A surface that mixes oily side chains with polar and charged groups poses a double problem: a binder has to cover the oily parts while supplying partners for the polar groups it takes away from water. The target here, a bacterial cupin type-2 domain-containing protein, offers such a surface, built from short helices, strands and loops. The binder is a helical miniprotein of 67 residues.

Target sequence: MRRSRFADLEPGTHLFSAIVDGSRLYKGGLSFHTPGMVTHDQERPHLEVDQEIFCLLQGEGWIEVDGVREPVQAGDVFVIEPGEDHHLISSETNPLINLWLHAADPN

Starting binder: SEEEREKKREKYLEKVRVVISALVELEDDELARDLLRLIRILLRRGGFPEEEIEIIMDYVEEVVKNQ

Predicted complex (target, then binder):
Amino acid sequence: MRRSRFADLEPGTHLFSAIVDGSRLYKGGLSFHTPGMVTHDQERPHLEVDQEIFCLLQGEGWIEVDGVREPVQAGDVFVIEPGEDHHLISSETNPLINLWLHAADPN
Amino acid sequence: SEEEREKKREKYLEKVRVVISALVELEDDELARDLLRLIRILLRRGGFPEEEIEIIMDYVEEVVKNQ
């Protein structure tokens, strides 16, 4: 897992695609978490075959990657590498809003 | 206070910039509609009056349309 702040990303027209190894951002979604929600809690490990970007728009909580838990908040950006077990954990009082994007494999 | 209102507006404008950055890179029409709705919500939470929100949304939709 790599982490940064959105404000610290290099300015440009391809801000998100510049931090992954994929050719394009082909898929994404918005997740509005409920208080105390744990993503994919019944699917352990939860793995992807491509790189995934988490861009946290609001709230606070934790991210757990391969069993290592770290605090998170709005403005955090993560790149989840293929094969990393990952879960987001929302606080009870200020749940996360996560913009997530998938990068296509390189040619 | 005025300072608190300005800090709140800047905080939510940063969130809006994130969403616009995704909008211009994504090829997903359903998500694009959801992101446009989210921008409006974020501007309201930032304390922008509805007249300013509509002006901003017209500009955003034009930028997205012309990519």
């Amino acid at each position: 897992m790599r982490r940064s702040r959105f404000a610290d990303l290099e300015p440009g027209t391809h801000l998100f695609s510049a931090i992954v190894d994929g050719s394009r951002l082909y898929k994404g979604g918005l997740s509005f978490h409920t208080p105390g929600m744990v993503t994919h809690d019944q699917e352990r490990p939860h793995l992807e075959v491509d790189q995934e970007i988490f861009c946290l728009l609001q709230g606070e909580g934790w991210i757990e990657v391969d069993g290592v838990r770290e605090p998170v908040q709005a403005g955090d950006v993560f790149v989840i590498e293929p094969g990393e077990d990952h879960h987001l954990i929302s606080s009870e009082t200020n749940p996360l809003i996560n913009l997530w994007l998938h990068a296509a494999d390189p040619n | 206070s005025e300072e608190e209102r300005e800090k709140k507006r800047e905080k939510y404008l940063e969130k809006v910039r994130v969403v616009i950055s995704a909008l211009v890179e994504l090829e997903d029409d359903e998500l694009a509609r959801d992101l446009l709705r989210l921008i409006r919500i974020l501007l309201r939470r930032g304390g922008f009056p509805e007249e300013e929100i509509e002006i901003i949304m017209d500009y955003v939709e034009e930028v997205v349309k012309n990519q």

All structures here are computed, and every verdict on binding is a prediction drawn from a modeled interface, not a measurement. Each mutant is compared with the parent sequence, the best design up to that point. Edits always refer to binder residues.

The starting binder has no reliable placement on the target, so its residues have no known contacts, and comparisons with it are tentative. The first mutant, E25D/E27N, shortens a glutamate at the end of helix 1 and replaces another in the following loop with a neutral amide. The pair is predicted to be unfavorable for binding. The mutant's placement is uncertain too, so no contact explains the result, and the starting sequence stays.

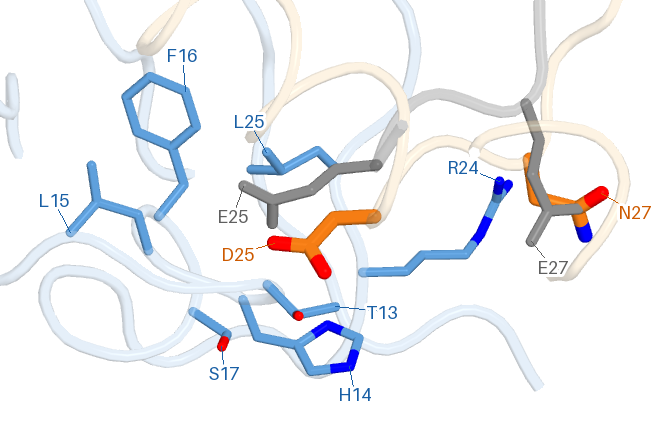
E25D/E27N near target H14, F16, S17 and R24, with old side chains in gray, new ones in orange and target residues in blue. In every panel, a dashed line is a polar contact in that particular model; the description keeps to bonds found in a majority of the models.

V18L adds a carbon to a hydrophobic side chain in helix 1. Its modeled effect, relative to the parent sequence, is to reduce binding. Leucine generally suits a helix better than valine, but here it brings no settled pose.

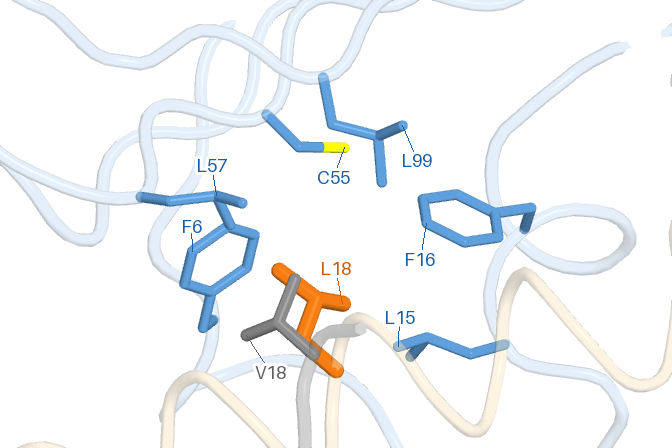
V18L with target F6, F16, C55 and L57.

L35I/L38I moves the branch point of two helix 2 side chains closer to the backbone. Introduced into this binder, it is an expected setback for binding. The pose remains unresolved; isoleucine's weaker preference for helices is one possible reason for the loss.

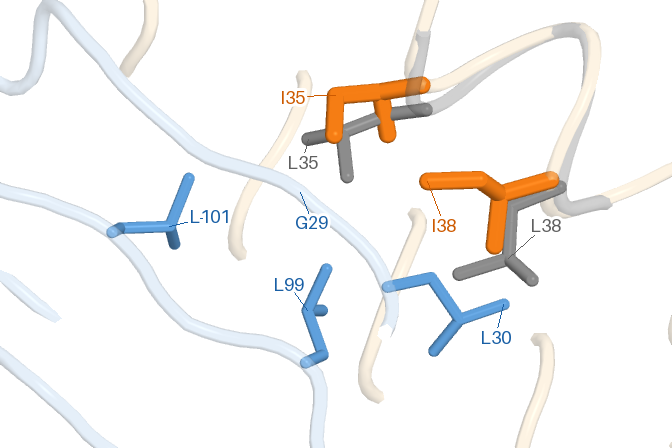
L35I/L38I with target G29, L30, L99 and L101.

E25S/L26M trades the acid at the end of helix 1 for a small hydroxyl group and makes the neighboring loop residue more flexible. It is computed to be unfavorable. With no dependable complex to inspect, the two edits cannot be told apart.

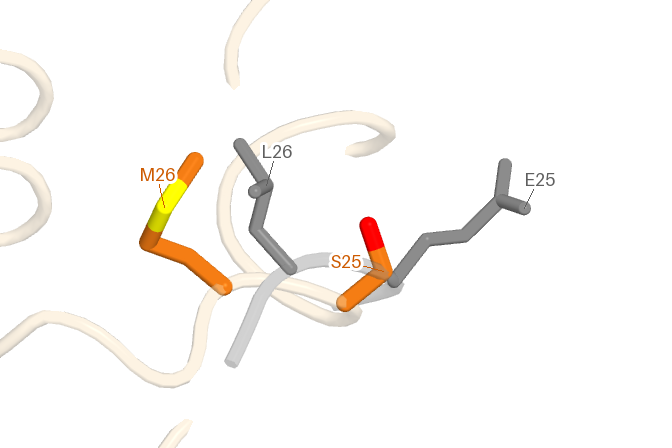
E25S/L26M, with no target residue near enough to be drawn.

V19W puts the largest aromatic side chain in place of a small aliphatic one in helix 1. The prediction is that it weakens binding. The extra hydrophobic surface does not give the binder a definite seat.

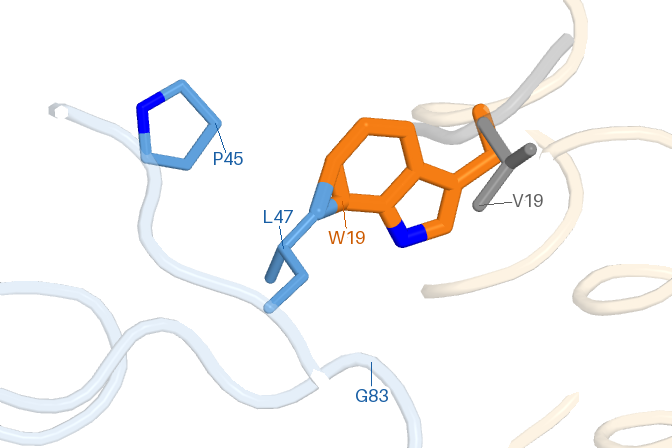
V19W with target P45, L47 and G83.

V24A trims a side chain late in helix 1 to a methyl group. In the model, this is a setback. The placement is still uncertain, and the starting binder remains the parent sequence.

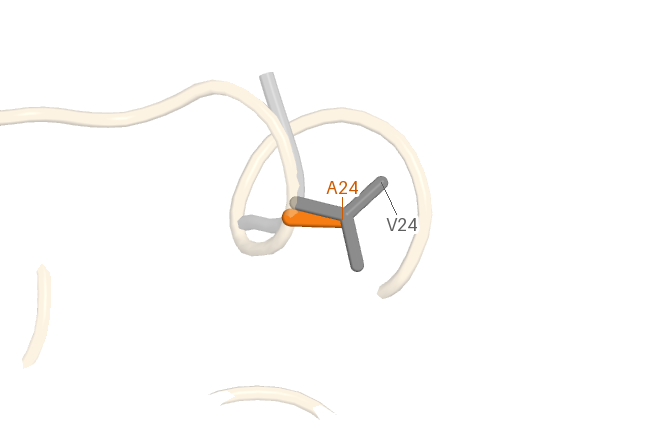
V24A, with no target residue within drawing range.

V24I/R45Q enlarges that same valine and removes a positive charge from helix 2. The pair is predicted to be favorable for binding. A credible complex now appears, with binder I24 resting against target T13 and H14, and binder Q45 just grazing target Q58. Isoleucine's additional carbon may help seat the helix against the target loop, though losing the arginine could also matter. Both edits enter the parent sequence.

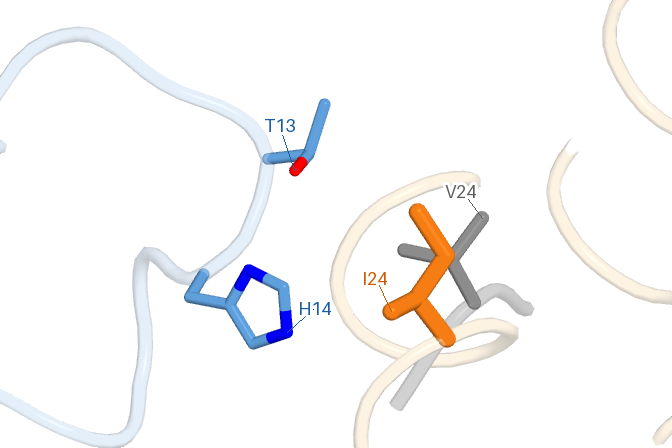
V24I with target T13 and H14.

Contacts can now be read before each change. In K8R/V18A/Q45R, binder K8 has no lasting contact, V18 packs against target F6 and C55, and Q45 is the residue that brushes target Q58. The modeled effect is a sharp reduction in binding, and the defined pose disappears. Alanine probably leaves a gap in a hydrophobic contact, but the arginines at 8 and 45 may share the responsibility.

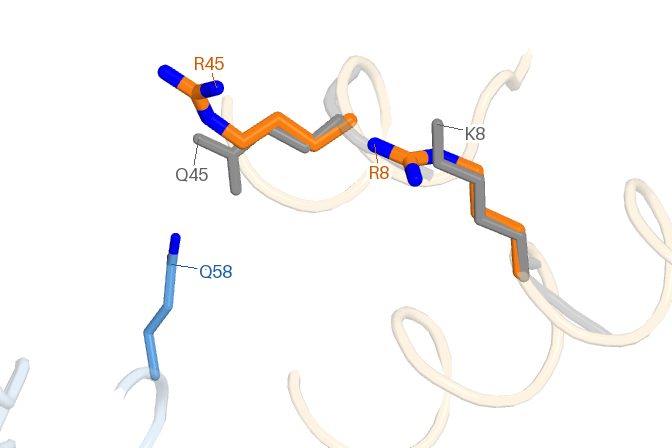
Q45R and K8R, shown with target Q58.

A22V/Q67N alters an alanine that lies against target L101 and the binder's last residue, which only skims target H14. This is an expected setback, and the mutant has no trustworthy pose. A branched side chain may crowd a space that fits a methyl group, although this mutant alone cannot separate the edits.

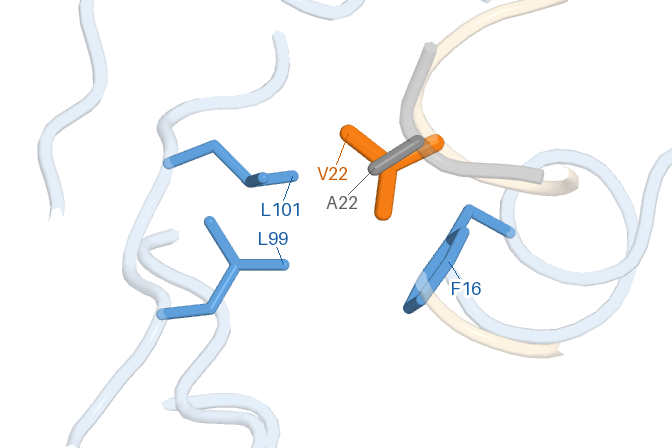
A22V with target F16, L99 and L101.

S21E/A22T/L26M changes three interface residues. Binder S21 hydrogen-bonds to the backbone of target T13 and L15 and lies against L15 and F16. Binder A22 meets target L101, and binder L26 lies along target L25, Y26 and K27. The combination is computed to be strongly unfavorable, with no stable placement. A long, charged glutamate is unlikely to reproduce serine's close backbone bonds, and threonine repeats valine's branching at 22, but neither cause is isolated.

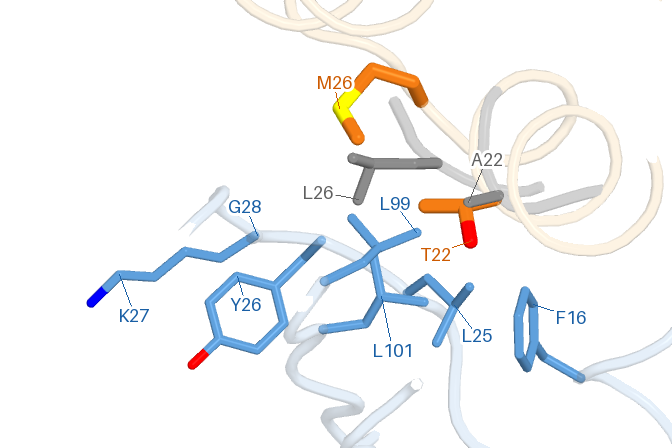
L26M and A22T with target F16, L25, Y26, K27 and L101.

In K15Y/E25D/L31F, binder K15 packs against target F6 and L57 and hydrogen-bonds to the L57 backbone. Binder E25 bonds to the backbone of target L15, F16 and S17 and to the S17 side chain, while touching H14, F16 and L25. Binder L31 covers target G28 and G29. The mutant is predicted to reduce binding, and its pose is uncertain. A run of backbone NH groups makes a good cradle for a carboxylate, and aspartate may be too short to reach it. The two new rings could also fit poorly.

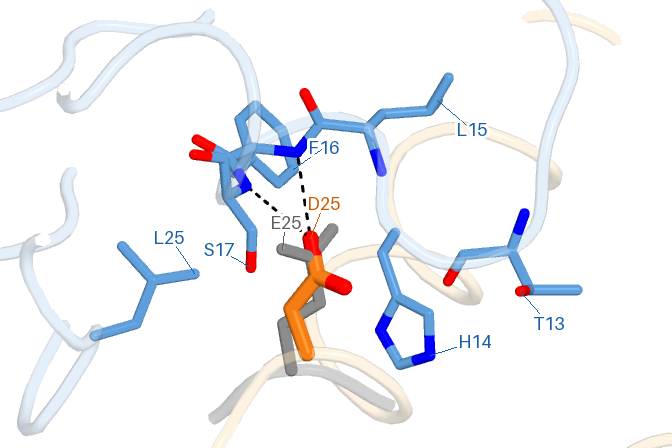
E25D with target H14, L15, F16, S17 and L25.

K11F/K15A/S21D replaces binder K11, which has no persistent contact, along with K15 at target F6 and L57, and S21 at the backbone of target T13 and L15. In the model it is a severe setback, leaving no clear pose. Plausibly, alanine gives up both lysine's packing and its hydrogen bond, while aspartate brings charge into a tight spot where serine could act as a donor.

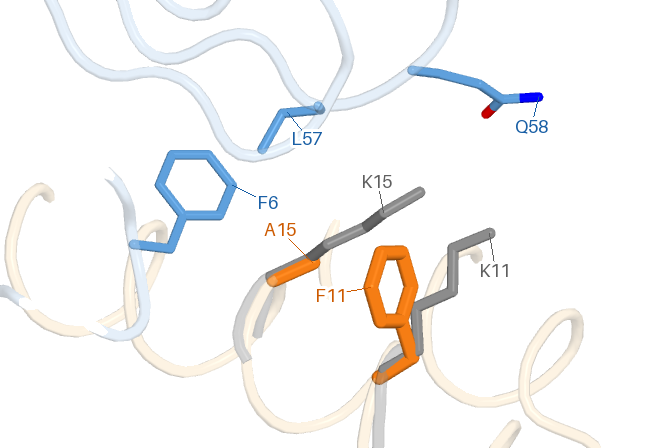
K11F and K15A with target F6, L57 and Q58.

Q67N, now on its own, shortens the terminal residue that skims target H14. It is predicted to be neutral for binding. The asparagine holds no consistent contact, and the parent sequence is unchanged. This points to A22V as the likely source of the loss in A22V/Q67N.

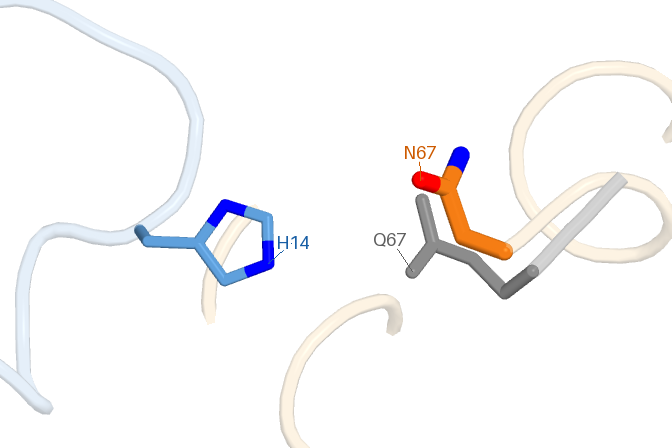
Q67N with target H14.

R9K/I20V/Q67N combines that terminal edit with conservative changes to two helix 1 residues, neither in regular contact with the target. The computed effect is a large improvement in binding. Binder N67 now hydrogen-bonds to target T13 and packs against H14, while K9 and V20 still make no lasting contact. Since Q67N alone is neutral, the gain appears to need at least one of the other edits, perhaps through a shift in the binder's own packing; the contacts do not settle this. All three are carried forward.

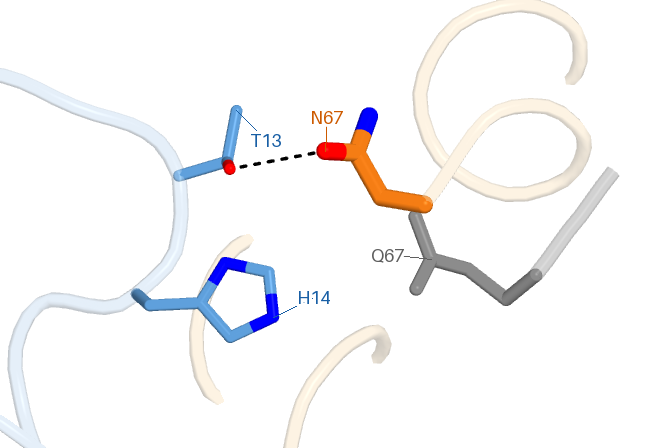
Q67N with target T13 and H14.

In R17V/V19F/L26Y, binder R17 hydrogen-bonds to the backbone of target E10 and lies against L15. Binder V19 touches target L57, and binder L26 sits among target L25, K27, G28 and L101. These edits are an expected major setback, and the complex is no longer well defined. Valine cannot make arginine's side-chain hydrogen bond, and the rings may be too bulky for spaces that hold aliphatic groups.

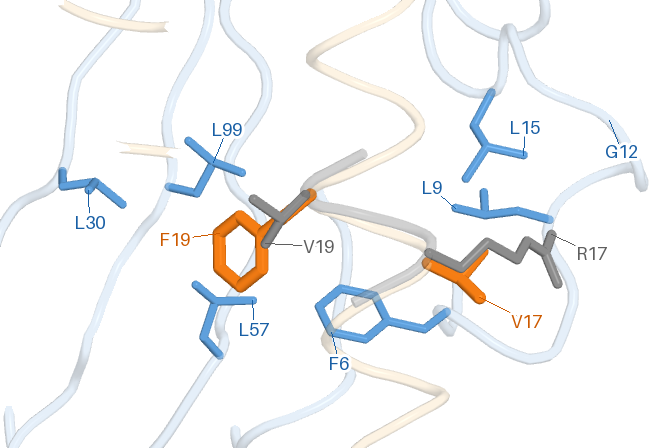
R17V and V19F with target F6, L9, L15, L30 and L57.

I24G removes the side chain that rests on target T13 and H14. It is predicted to be strongly unfavorable, and no reliable pose remains. Glycine both erases the packing and tends to loosen a helix. Together with the earlier, more tentative V24A result, this suggests that position 24 needs hydrophobic bulk.

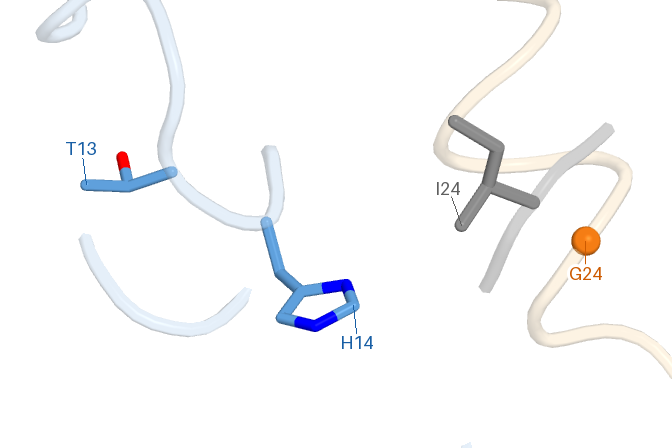
I24G with target T13 and H14.

E14L replaces a helix 1 glutamate that lies against target F6 and A7. Its modeled effect is to improve binding. Binder L14 packs against target A7 alone, and at the far end of the helix binder E27 gains contact with target Y26. Leucine probably suits this nonpolar patch because it spares the cost of stripping water from a carboxylate. The edit is kept.

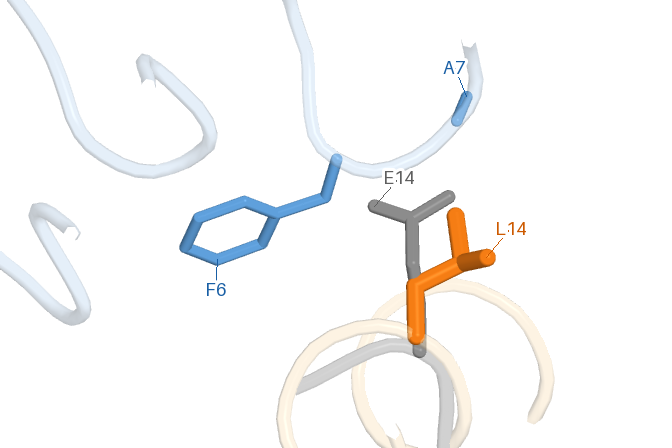
E14L with target F6 and A7.

The best design overall therefore carries R9K/E14L/I20V/V24I/R45Q/Q67N. It has a confidently modeled interface and is predicted to bind far better than the starting binder.

Final binder: SEEEREKKKEKYLLKVRVVVSALIELEDDELARDLLRLIRILLRQGGFPEEEIEIIMDYVEEVVKNN

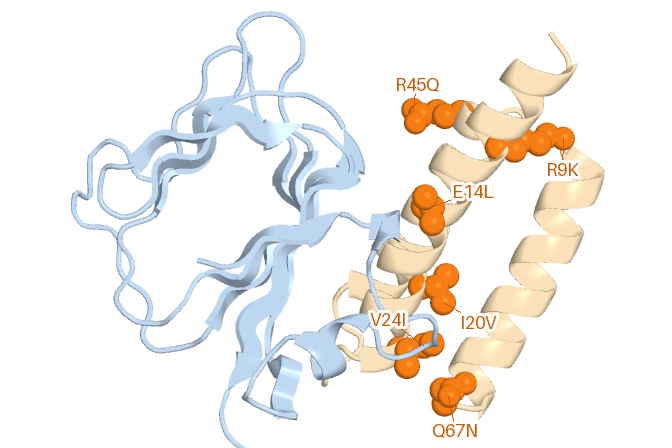
The whole final complex, with the target in pale blue, the binder in pale orange and side chains that differ from the start as orange spheres.

For this target, the predictions favor a helix and following loop that present medium-sized aliphatic side chains. Binder L14 meets target A7, V18 meets target F6, F16 and C55, V19 meets target L57, and I24 meets target T13 and H14. Binder L26 lies against target L25, K27, G28 and L101. From helix 2, L31 covers target G28 and G29, and L38 touches target L30.

The favored polar residues mostly bond to the target's backbone. In the final model, the long basic side chains of binder K15 and R17 combine packing with bonds to target L57 and F6, respectively. The small binder S21 bonds to target T13 and L15, and binder E25 reaches target L15, F16 and S17. Binder E27 forms a salt bridge with target R24 and pairs its backbone with that of target L25. Binder N67 retains only its packing against target H14.

The predictions argue most directly against shrinking position 24, enlarging the alanine at 22, or leaving an acid at 14. They also disfavor aromatic rings at 15, 19, 26 and 31, acids at 21, a shorter side chain at 25 and a change of size at 18, though these warnings rest on combined edits or uncertain poses. Conservative edits away from the contact surface are worth testing as well, since a large predicted gain here seems to depend on them.